The target is a DUF6984 domain-containing protein from Moraxella, possibly a single domain of it.

Target sequence: MMHNNPDPIPRRLKQGEIRLIKYLLKHNNMPCKLRKPLEDMYVIDLSDDGMGSLQFCRDSANIRKFGCNILEAIAYDTDGRLINIALYVDRDGYLYELDSFTQDFEALASPLGTILQVDNIASPPVALD

Starting minibinder: EDYIPVIVVSKKRNLILIVLWDPEENEVLNLFARDLETFRKYKLSEEEYEELVKRVEEKLKSQ

Structure prediction before any mutation:
Amino acid sequence: MMHNNPDPIPRRLKQGEIRLIKYLLKHNNMPCKLRKPLEDMYVIDLSDDGMGSLQFCRDSANIRKFGCNILEAIAYDTDGRLINIALYVDRDGYLYELDSFTQDFEALASPLGTILQVDNIASPPVALD
Amino acid sequence: EDYIPVIVVSKKRNLILIVLWDPEENEVLNLFARDLETFRKYKLSEEEYEELVKRVEEKLKSQ
Repeated sequence: MMHNNPDPIPRRLKQGEIRLIKYLLKHNNMPCKLRKPLEDMYVIDLSDDGMGSLQFCRDSANIRKFGCNILEAIAYDTDGRLINIALYVDRDGYLYELDSFTQDFEALASPLGTILQVDNIASPPVALD
Repeated sequence: EDYIPVIVVSKKRNLILIVLWDPEENEVLNLFARDLETFRKYKLSEEEYEELVKRVEEKLKSQ
């Protein structure tokens, strides 16, 4: 059984996070199912030293398993740093996790979505080796 | 300075690379790494970063 190990209090998404996620999903070719509007979802802030990563809370007692990465994007912080954002869905295709980090591995200067500009990565991956 | 974001996978290093590519200058402007199996953010050392930039530039120039 997947145990929710973080002890932080679940919260609603912030408005910037909602705008950001809506923008990402609008420009993403991969399917993503939502059980309810983003405004009604609860998240837990992951322990990543303030880099903005979120885990989407379960709607029920059902166990959720990581399914796949559905997008990669580049966002911008207010101090000019670049932010890499990835969205993950569970095996049923529902939003699972947003993983975020700054280019210098330091905390965000501003909440995600303060600057709405995002560069989605839609091209197929290139094999290096 | 325009760039194209590109995903590059290295199975040998177990990494997903998110690369900002300048197709006019044939150079990498920035590079982020994630673990290929867990998709968690991966902090590159300076040496890893420099080597990966070199390898990615070689690969993308040949595309």

All structures and outcomes here are computed, with the effect of each mutation inferred from the predicted interface rather than measured.

The pair p.Lys12Arg and p.Phe32Ile is predicted to be strongly unfavorable for binding. In the starting design, the binder's loop residue Lys12 touches target Asp129, while Phe32, on the third strand, lies against target Ile74, Leu82, Ile83, Asn84, Phe101 and Gln103. The variant cannot be placed reliably on the target. A short, branched isoleucine may cover this broad patch poorly, but the two mutations cannot be separated. The starting sequence remains the working design.

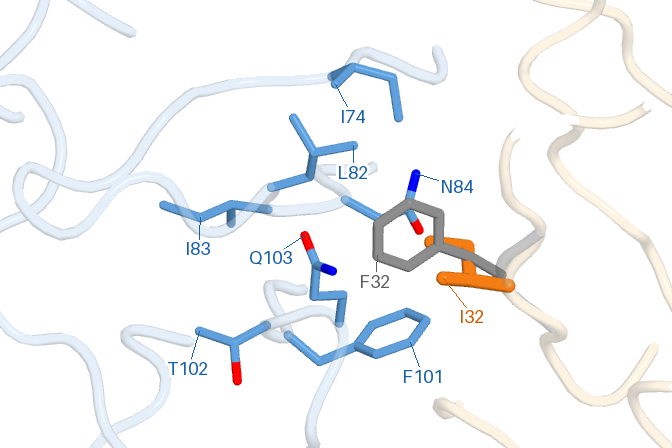
Binder p.Phe32Ile on the earlier pose near target Leu82, Asn84 and Phe101, with the old side chain gray, the new one orange and target residues blue. Each close-up shows one of several predicted models, with close polar atoms joined by dashes; a bond that most other predictions lack is treated as absent in the text.

For p.Phe39Lys with p.Lys41Arg, both in a binder loop, the prediction against the target is unfavorable. Phe39 rests on target Phe66, Asn69 and Tyr88, whereas Lys39 keeps only the backbone hydrogen bond to Tyr88. Arg41 preserves the salt bridges to target Asp48 and Asp99 but leaves Met51, and binder Arg34 loses some contact with Asp99. Removing a ring from an aromatic patch is a plausible cost, though untested alone. Neither mutation is kept.

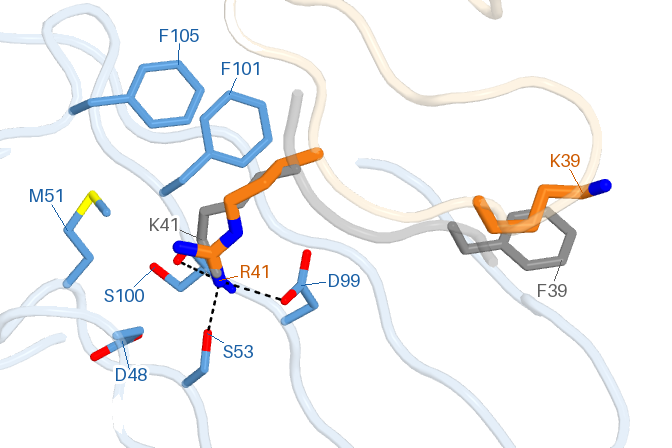
Binder p.Lys41Arg and p.Phe39Lys, with target Asp48, Met51, Asp99, Phe101 and Phe105.

With p.Arg34Asn on the binder, predicted affinity falls far below that of the working design. From the third strand, Arg34 forms salt bridges with target Glu72 and Asp99, hydrogen bonds to Asn84 and Tyr88, and lies along Phe101. With asparagine, no dependable complex emerges. This acidic site probably needs a long, positively charged side chain, and asparagine has neither the reach nor the charge. Arg34 stays.

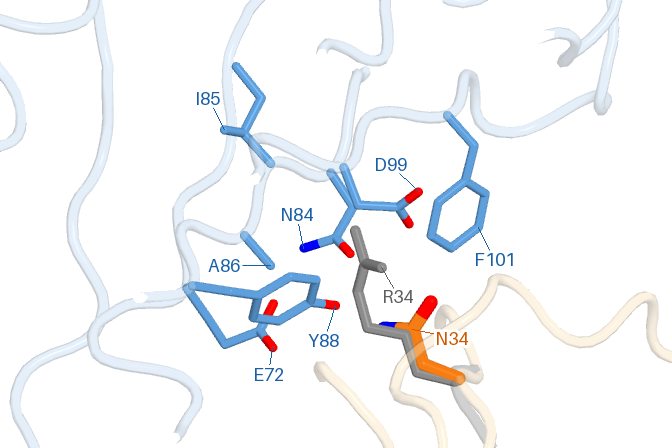
Binder p.Arg34Asn on the earlier pose, among target Glu72, Asn84, Tyr88 and Asp99.

The mutation p.Asn30Tyr is predicted to be favorable for binding. Asn30, also on the binder's third strand, touches only target Leu82. Tyrosine keeps that contact, extends to target Gln103 and hydrogen bonds to its backbone. A ring with a polar tip seems to suit a spot where nonpolar surface adjoins an available backbone group. Although binder Val8 loses contact with target Val126, Tyr30 enters the working design.

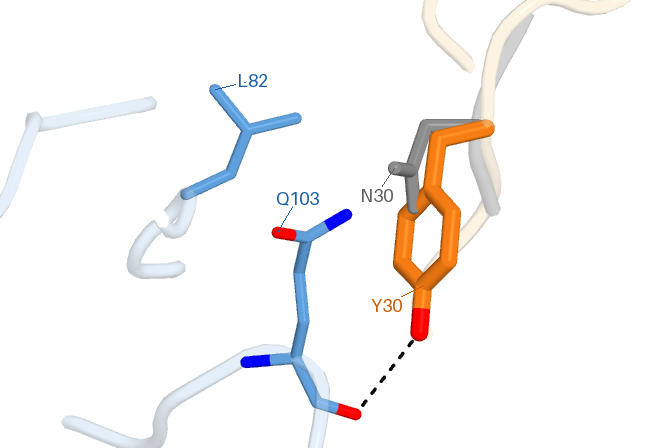
Binder p.Asn30Tyr beside target Leu82 and Gln103.

Against this target, p.Phe39Val with p.Arg40Glu is computed to be strongly unfavorable. Val39 holds none of the contacts that the binder's phenylalanine makes with target Phe66, Asn69 and Tyr88, and neither residue at position 40 has a stable partner. The binder shifts, and its Tyr3 and Pro5 lose their hold on target Tyr76, Asp119 and Ile121. Losing the ring could be responsible, as could adding negative charge near an acidic surface. Both mutations are dropped.

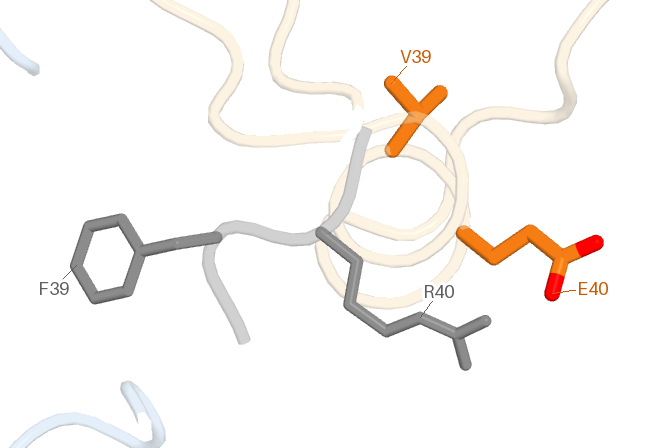
Binder p.Phe39Val and p.Arg40Glu, with the old binder laid onto the new pose and no target residue close enough to draw.

The variant p.Val9Ile matches the working design in predicted affinity. This position on the binder's first strand pairs with target Val126 and Leu128 through backbone hydrogen bonds, which either residue can supply. Isoleucine adds a contact with target Pro125 to no evident benefit, so Val9 is retained.

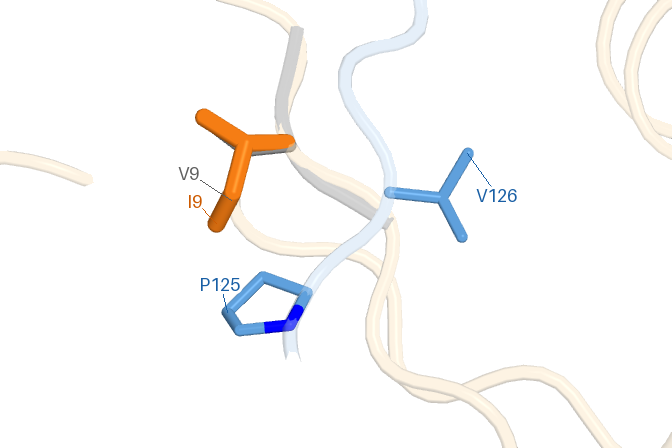
Binder p.Val9Ile next to target Pro125 and Val126.

Together, p.Ser10Gly and p.Arg34Lys are predicted to be neutral for binding. Glycine, on the binder's first strand, gives up serine's hydrogen bond to target Asp129 and only grazes Leu128. Lys34 keeps the salt bridge to target Glu72, the hydrogen bond to Asn84 and the contact with Phe101, but loses Asp99 and Tyr88. Set beside the asparagine variant, this suggests that length and positive charge matter more than arginine's full network. The working design is unchanged.

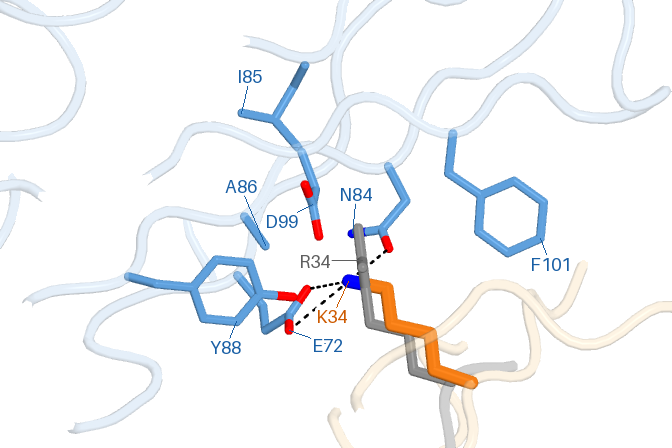
Binder p.Arg34Lys with target Glu72, Asn84, Tyr88, Asp99 and Phe101.

For p.Val9Trp, p.Lys11Asn, p.Lys12Arg and p.Leu60Phe together, the modelled effect on binding is unfavorable. Trp9 keeps the backbone pairing and spreads over target Pro125, Val126 and Ala127. In the following binder loop, Asn11 retains a backbone hydrogen bond to target Asp129, while Arg12 loses one. On the binder's helix, Phe60 only skims target Val126, which leucine packs against, and Lys59 loses it too. The larger residues may fit poorly around this end of the target, but no single cause is isolated and none is kept.

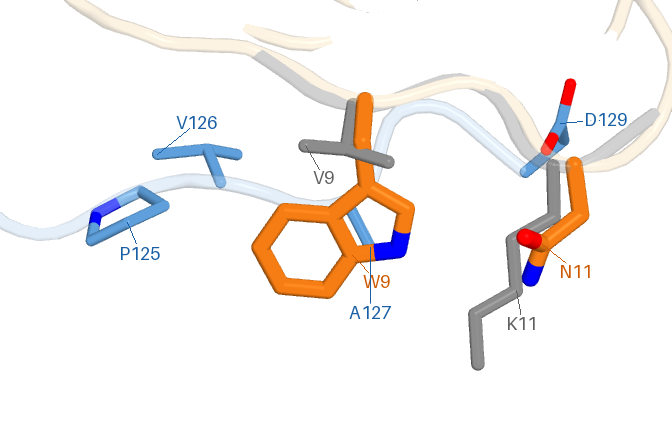
Binder p.Val9Trp and p.Lys11Asn near target Pro125, Val126, Ala127 and Asp129.

With p.Lys43Arg, predicted affinity is level with the working design. Both side chains are long and positive, and both lean from a binder loop onto target Phe105. The exchange is not adopted.

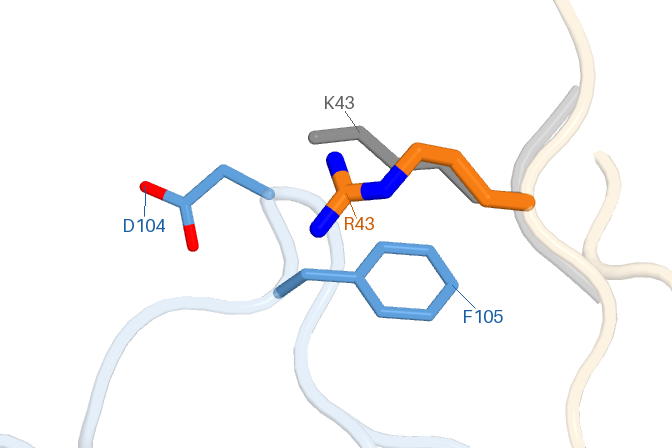
Binder p.Lys43Arg beside target Asp104 and Phe105.

The mutation p.Glu1His is predicted to be neutral for binding. The binder's first residue has no lasting contact with the target in either form, which probably explains its tolerance. Glu1 remains.

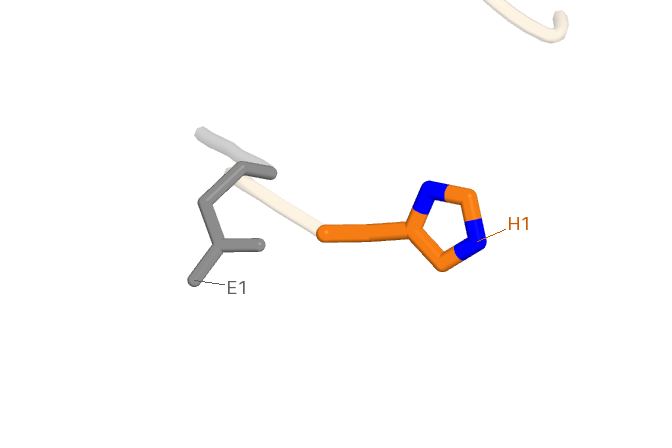
Binder p.Glu1His, with no target residue close enough to draw.

For p.Arg40Gly, the prediction against the target shows essentially no effect. Neither residue engages the target steadily from this binder loop. Elsewhere, small gains and losses accompany the change, including loss of the salt bridge from binder Lys41 to target Asp48. Arginine therefore looks dispensable in this setting, so its removal alone is unlikely to explain the earlier Val39 and Glu40 result. Glycine is not carried forward.

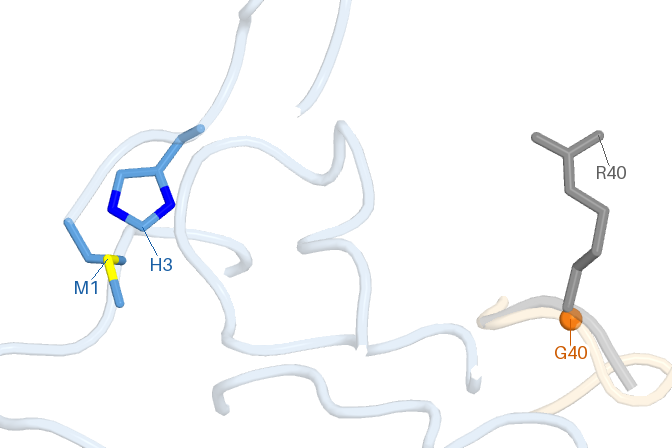
Binder p.Arg40Gly with target Met1 and His3.

The variant combining p.Val6Met, p.Lys12Arg, p.Arg55Pro and p.Leu60Ile has far lower predicted affinity than the working design. Beforehand, binder Val6 on the first strand brushes target Ile121, Ser123 and Val126, Lys12 meets Asp129, and the helix residues Arg55 and Leu60 rest on Leu128 and Val126. Afterwards, the binder has no well-defined placement. Proline lacks the backbone hydrogen that a helix needs, making it a suspect, though the other mutations may contribute. All are discarded.

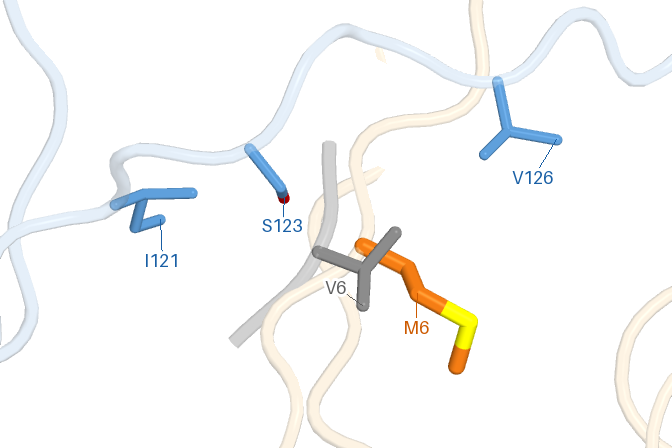
Binder p.Val6Met on the earlier pose, near target Ile121, Ser123 and Val126.

The mutation p.Leu52Pro is predicted to be strongly unfavorable for binding. Leu52, in the binder's helix, hardly reaches target Leu128, yet the variant yields no credible complex. So slight a contact does not explain the result. More likely, proline disturbs the helix and the fold that presents the binding strands. Leu52 stays.

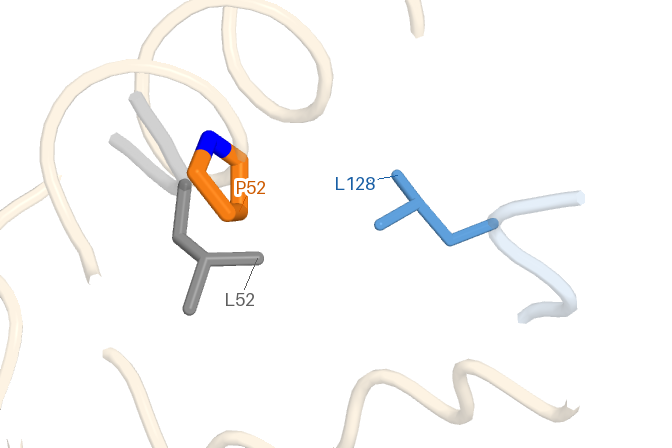
Binder p.Leu52Pro on the earlier pose, near target Leu128.

Against the target, p.Ile7Lys with p.Lys41Pro is computed to be favorable. On the binder's first strand, Lys7 keeps isoleucine's packing on target Glu72, Ile121 and Pro125 and its backbone pairing with Val126, and adds a salt bridge to Glu72. Lysine's nonpolar stem and charged tip suit such a mixed site. Pro41 gives up the salt bridges to target Asp48 and Asp99 and the contact with Met51, but still rests on Phe101 and Phe105, and may stiffen its loop. Binder Tyr3 loses its hydrogen bonds, while Ile18 gains target Ile121. The credit cannot be divided, and both mutations join the working design.

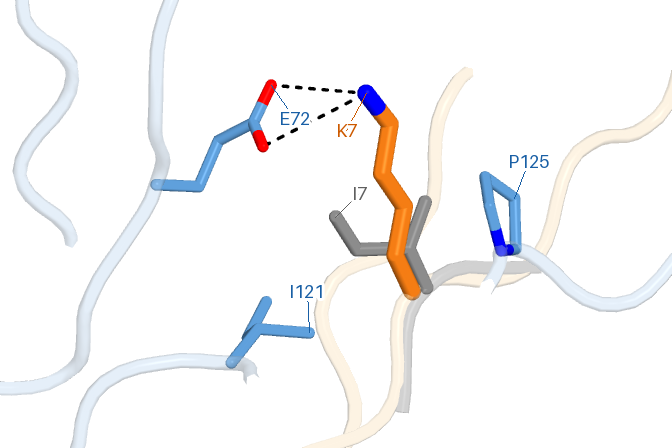
Binder p.Ile7Lys among target Glu72, Ile121 and Pro125.

With p.Glu1His and p.Phe32Met on the binder, predicted affinity decreases relative to the working design. His1 has no stable partner. Met32 keeps target Asn84, Phe101 and Gln103 and gains Thr102, but leaves Leu82 and Ile83. Binder Pro5 and Lys7 also lose packing on the target. Since His1 alone was neutral earlier, methionine is the likelier cause in this background. The pair is set aside.

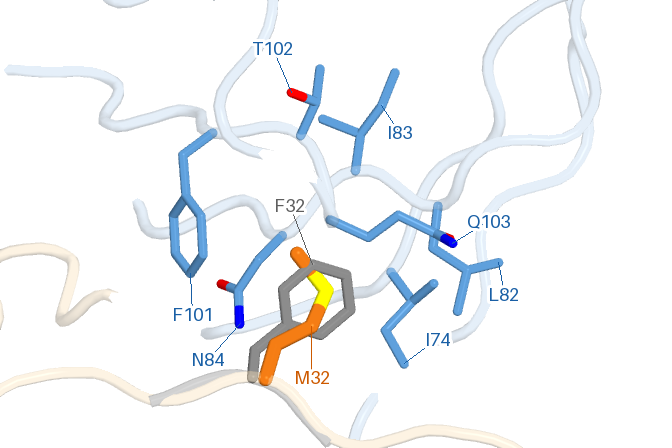
Binder p.Phe32Met with target Leu82, Ile83, Asn84, Phe101, Thr102 and Gln103.

The combination of p.Lys7Gln, p.Phe32Gln, p.Arg40Glu and p.Tyr42His is predicted to be strongly unfavorable for binding. It removes the binder's positive charge beside target Glu72 and puts a polar amide against Leu82 and Phe101. It also reverses the charge of Arg40, which in the current working design forms salt bridges with target Glu97 and Asp99. Loop residue Tyr42 has only a glancing contact with target Phe105 to lose. The resulting placement is too uncertain to interpret, several causes are plausible, and nothing is kept.

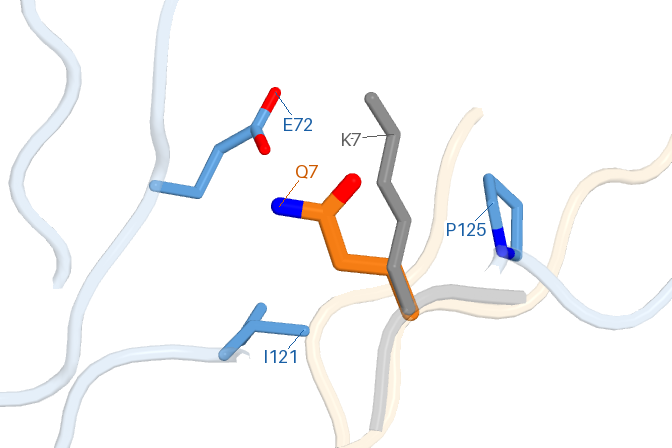
Binder p.Lys7Gln on the earlier pose, near target Glu72, Ile121 and Pro125.

In the present background, p.Lys43Arg again has no clear predicted effect on binding to the target. Arginine lies on target Phe105 as lysine does, and the working design keeps Lys43.

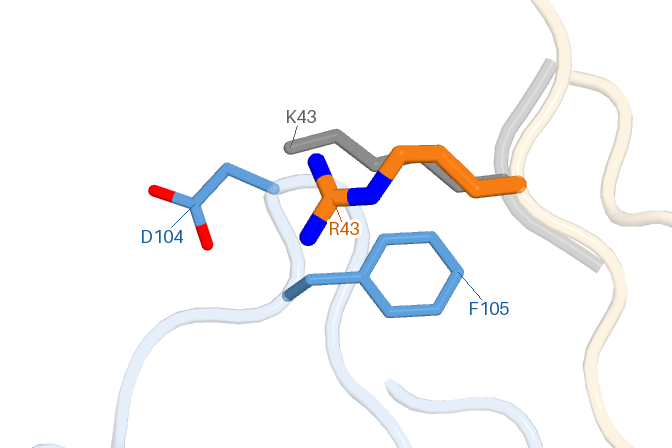
Binder p.Lys43Arg near target Asp104 and Phe105.

The variant carrying p.Glu1His, p.Pro5Val, p.Phe32Met and p.Lys43Arg has higher predicted affinity than the working design. His1 remains free of steady contact, Met32 again trades target Leu82 and Ile83 for Thr102, and Arg43 stays on Phe105. On the binder's first strand, Val5 keeps target Asp119, exchanges Ile121 for Ile74 and forms a backbone hydrogen bond with Ala122. Binder Ile4 now also touches Ala122, and Tyr3 regains its hydrogen bonds to target Tyr76 and Asp119. Unlike proline, valine has a backbone hydrogen to donate and favors strands. The other mutations brought no gain earlier, so Val5 is the likeliest contributor, although it is never tested alone. All four are carried forward.

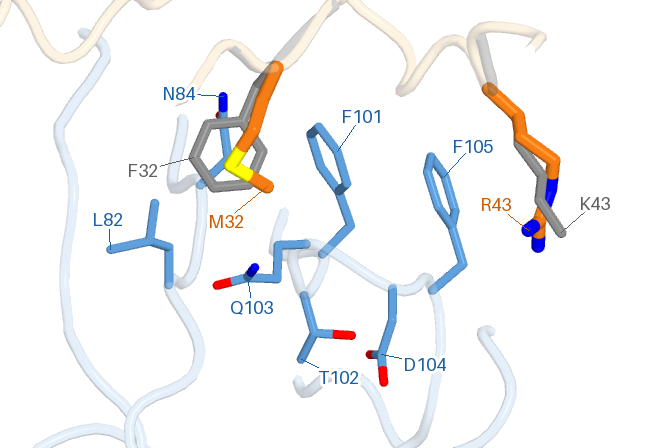
Binder p.Phe32Met and p.Lys43Arg with target Leu82, Asn84, Phe101, Gln103 and Phe105.

This is the best design overall, with a confidently modelled interface and predicted binding far better than at the start. It carries p.Glu1His, p.Pro5Val, p.Ile7Lys, p.Asn30Tyr, p.Phe32Met, p.Lys41Pro and p.Lys43Arg.

Final sequence: HDYIVVKVVSKKRNLILIVLWDPEENEVLYLMARDLETFRPYRLSEEEYEELVKRVEEKLKSQ

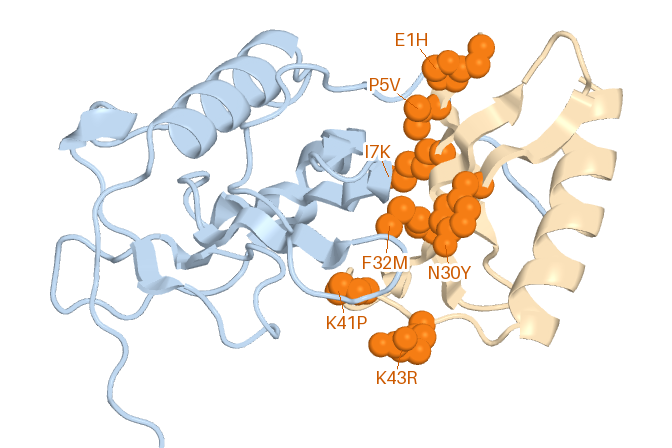
The whole final complex, with the target pale blue, the binder pale orange and side chains that differ from the start as orange spheres.

For this target, the predictions favor a binder strand that pairs backbone to backbone with target Ala122, Val126 and Leu128, using strand-forming residues such as valine at binder positions 5 and 9. They favor long, positive side chains facing target Glu72 and Asp99: arginine or lysine at binder position 34, and probably lysine at 7. Binder Tyr30 suits target Leu82 and Gln103, and Phe39 suits target Phe66 and Tyr88. Position 32 appears to need a sizeable nonpolar residue against target Phe101, either phenylalanine or, with the accompanying changes, methionine. Proline at 41 and lysine or arginine at 43 cover target Phe105, while position 1 is tolerant.

The predictions argue most directly against a short, neutral residue at binder position 34 and proline within the helix. With less certainty, because these changes only appear in combination, they also disfavor losing the ring at 39, isoleucine or glutamine at 32, arginine at 12, and glutamate at 40 near the target's acidic residues.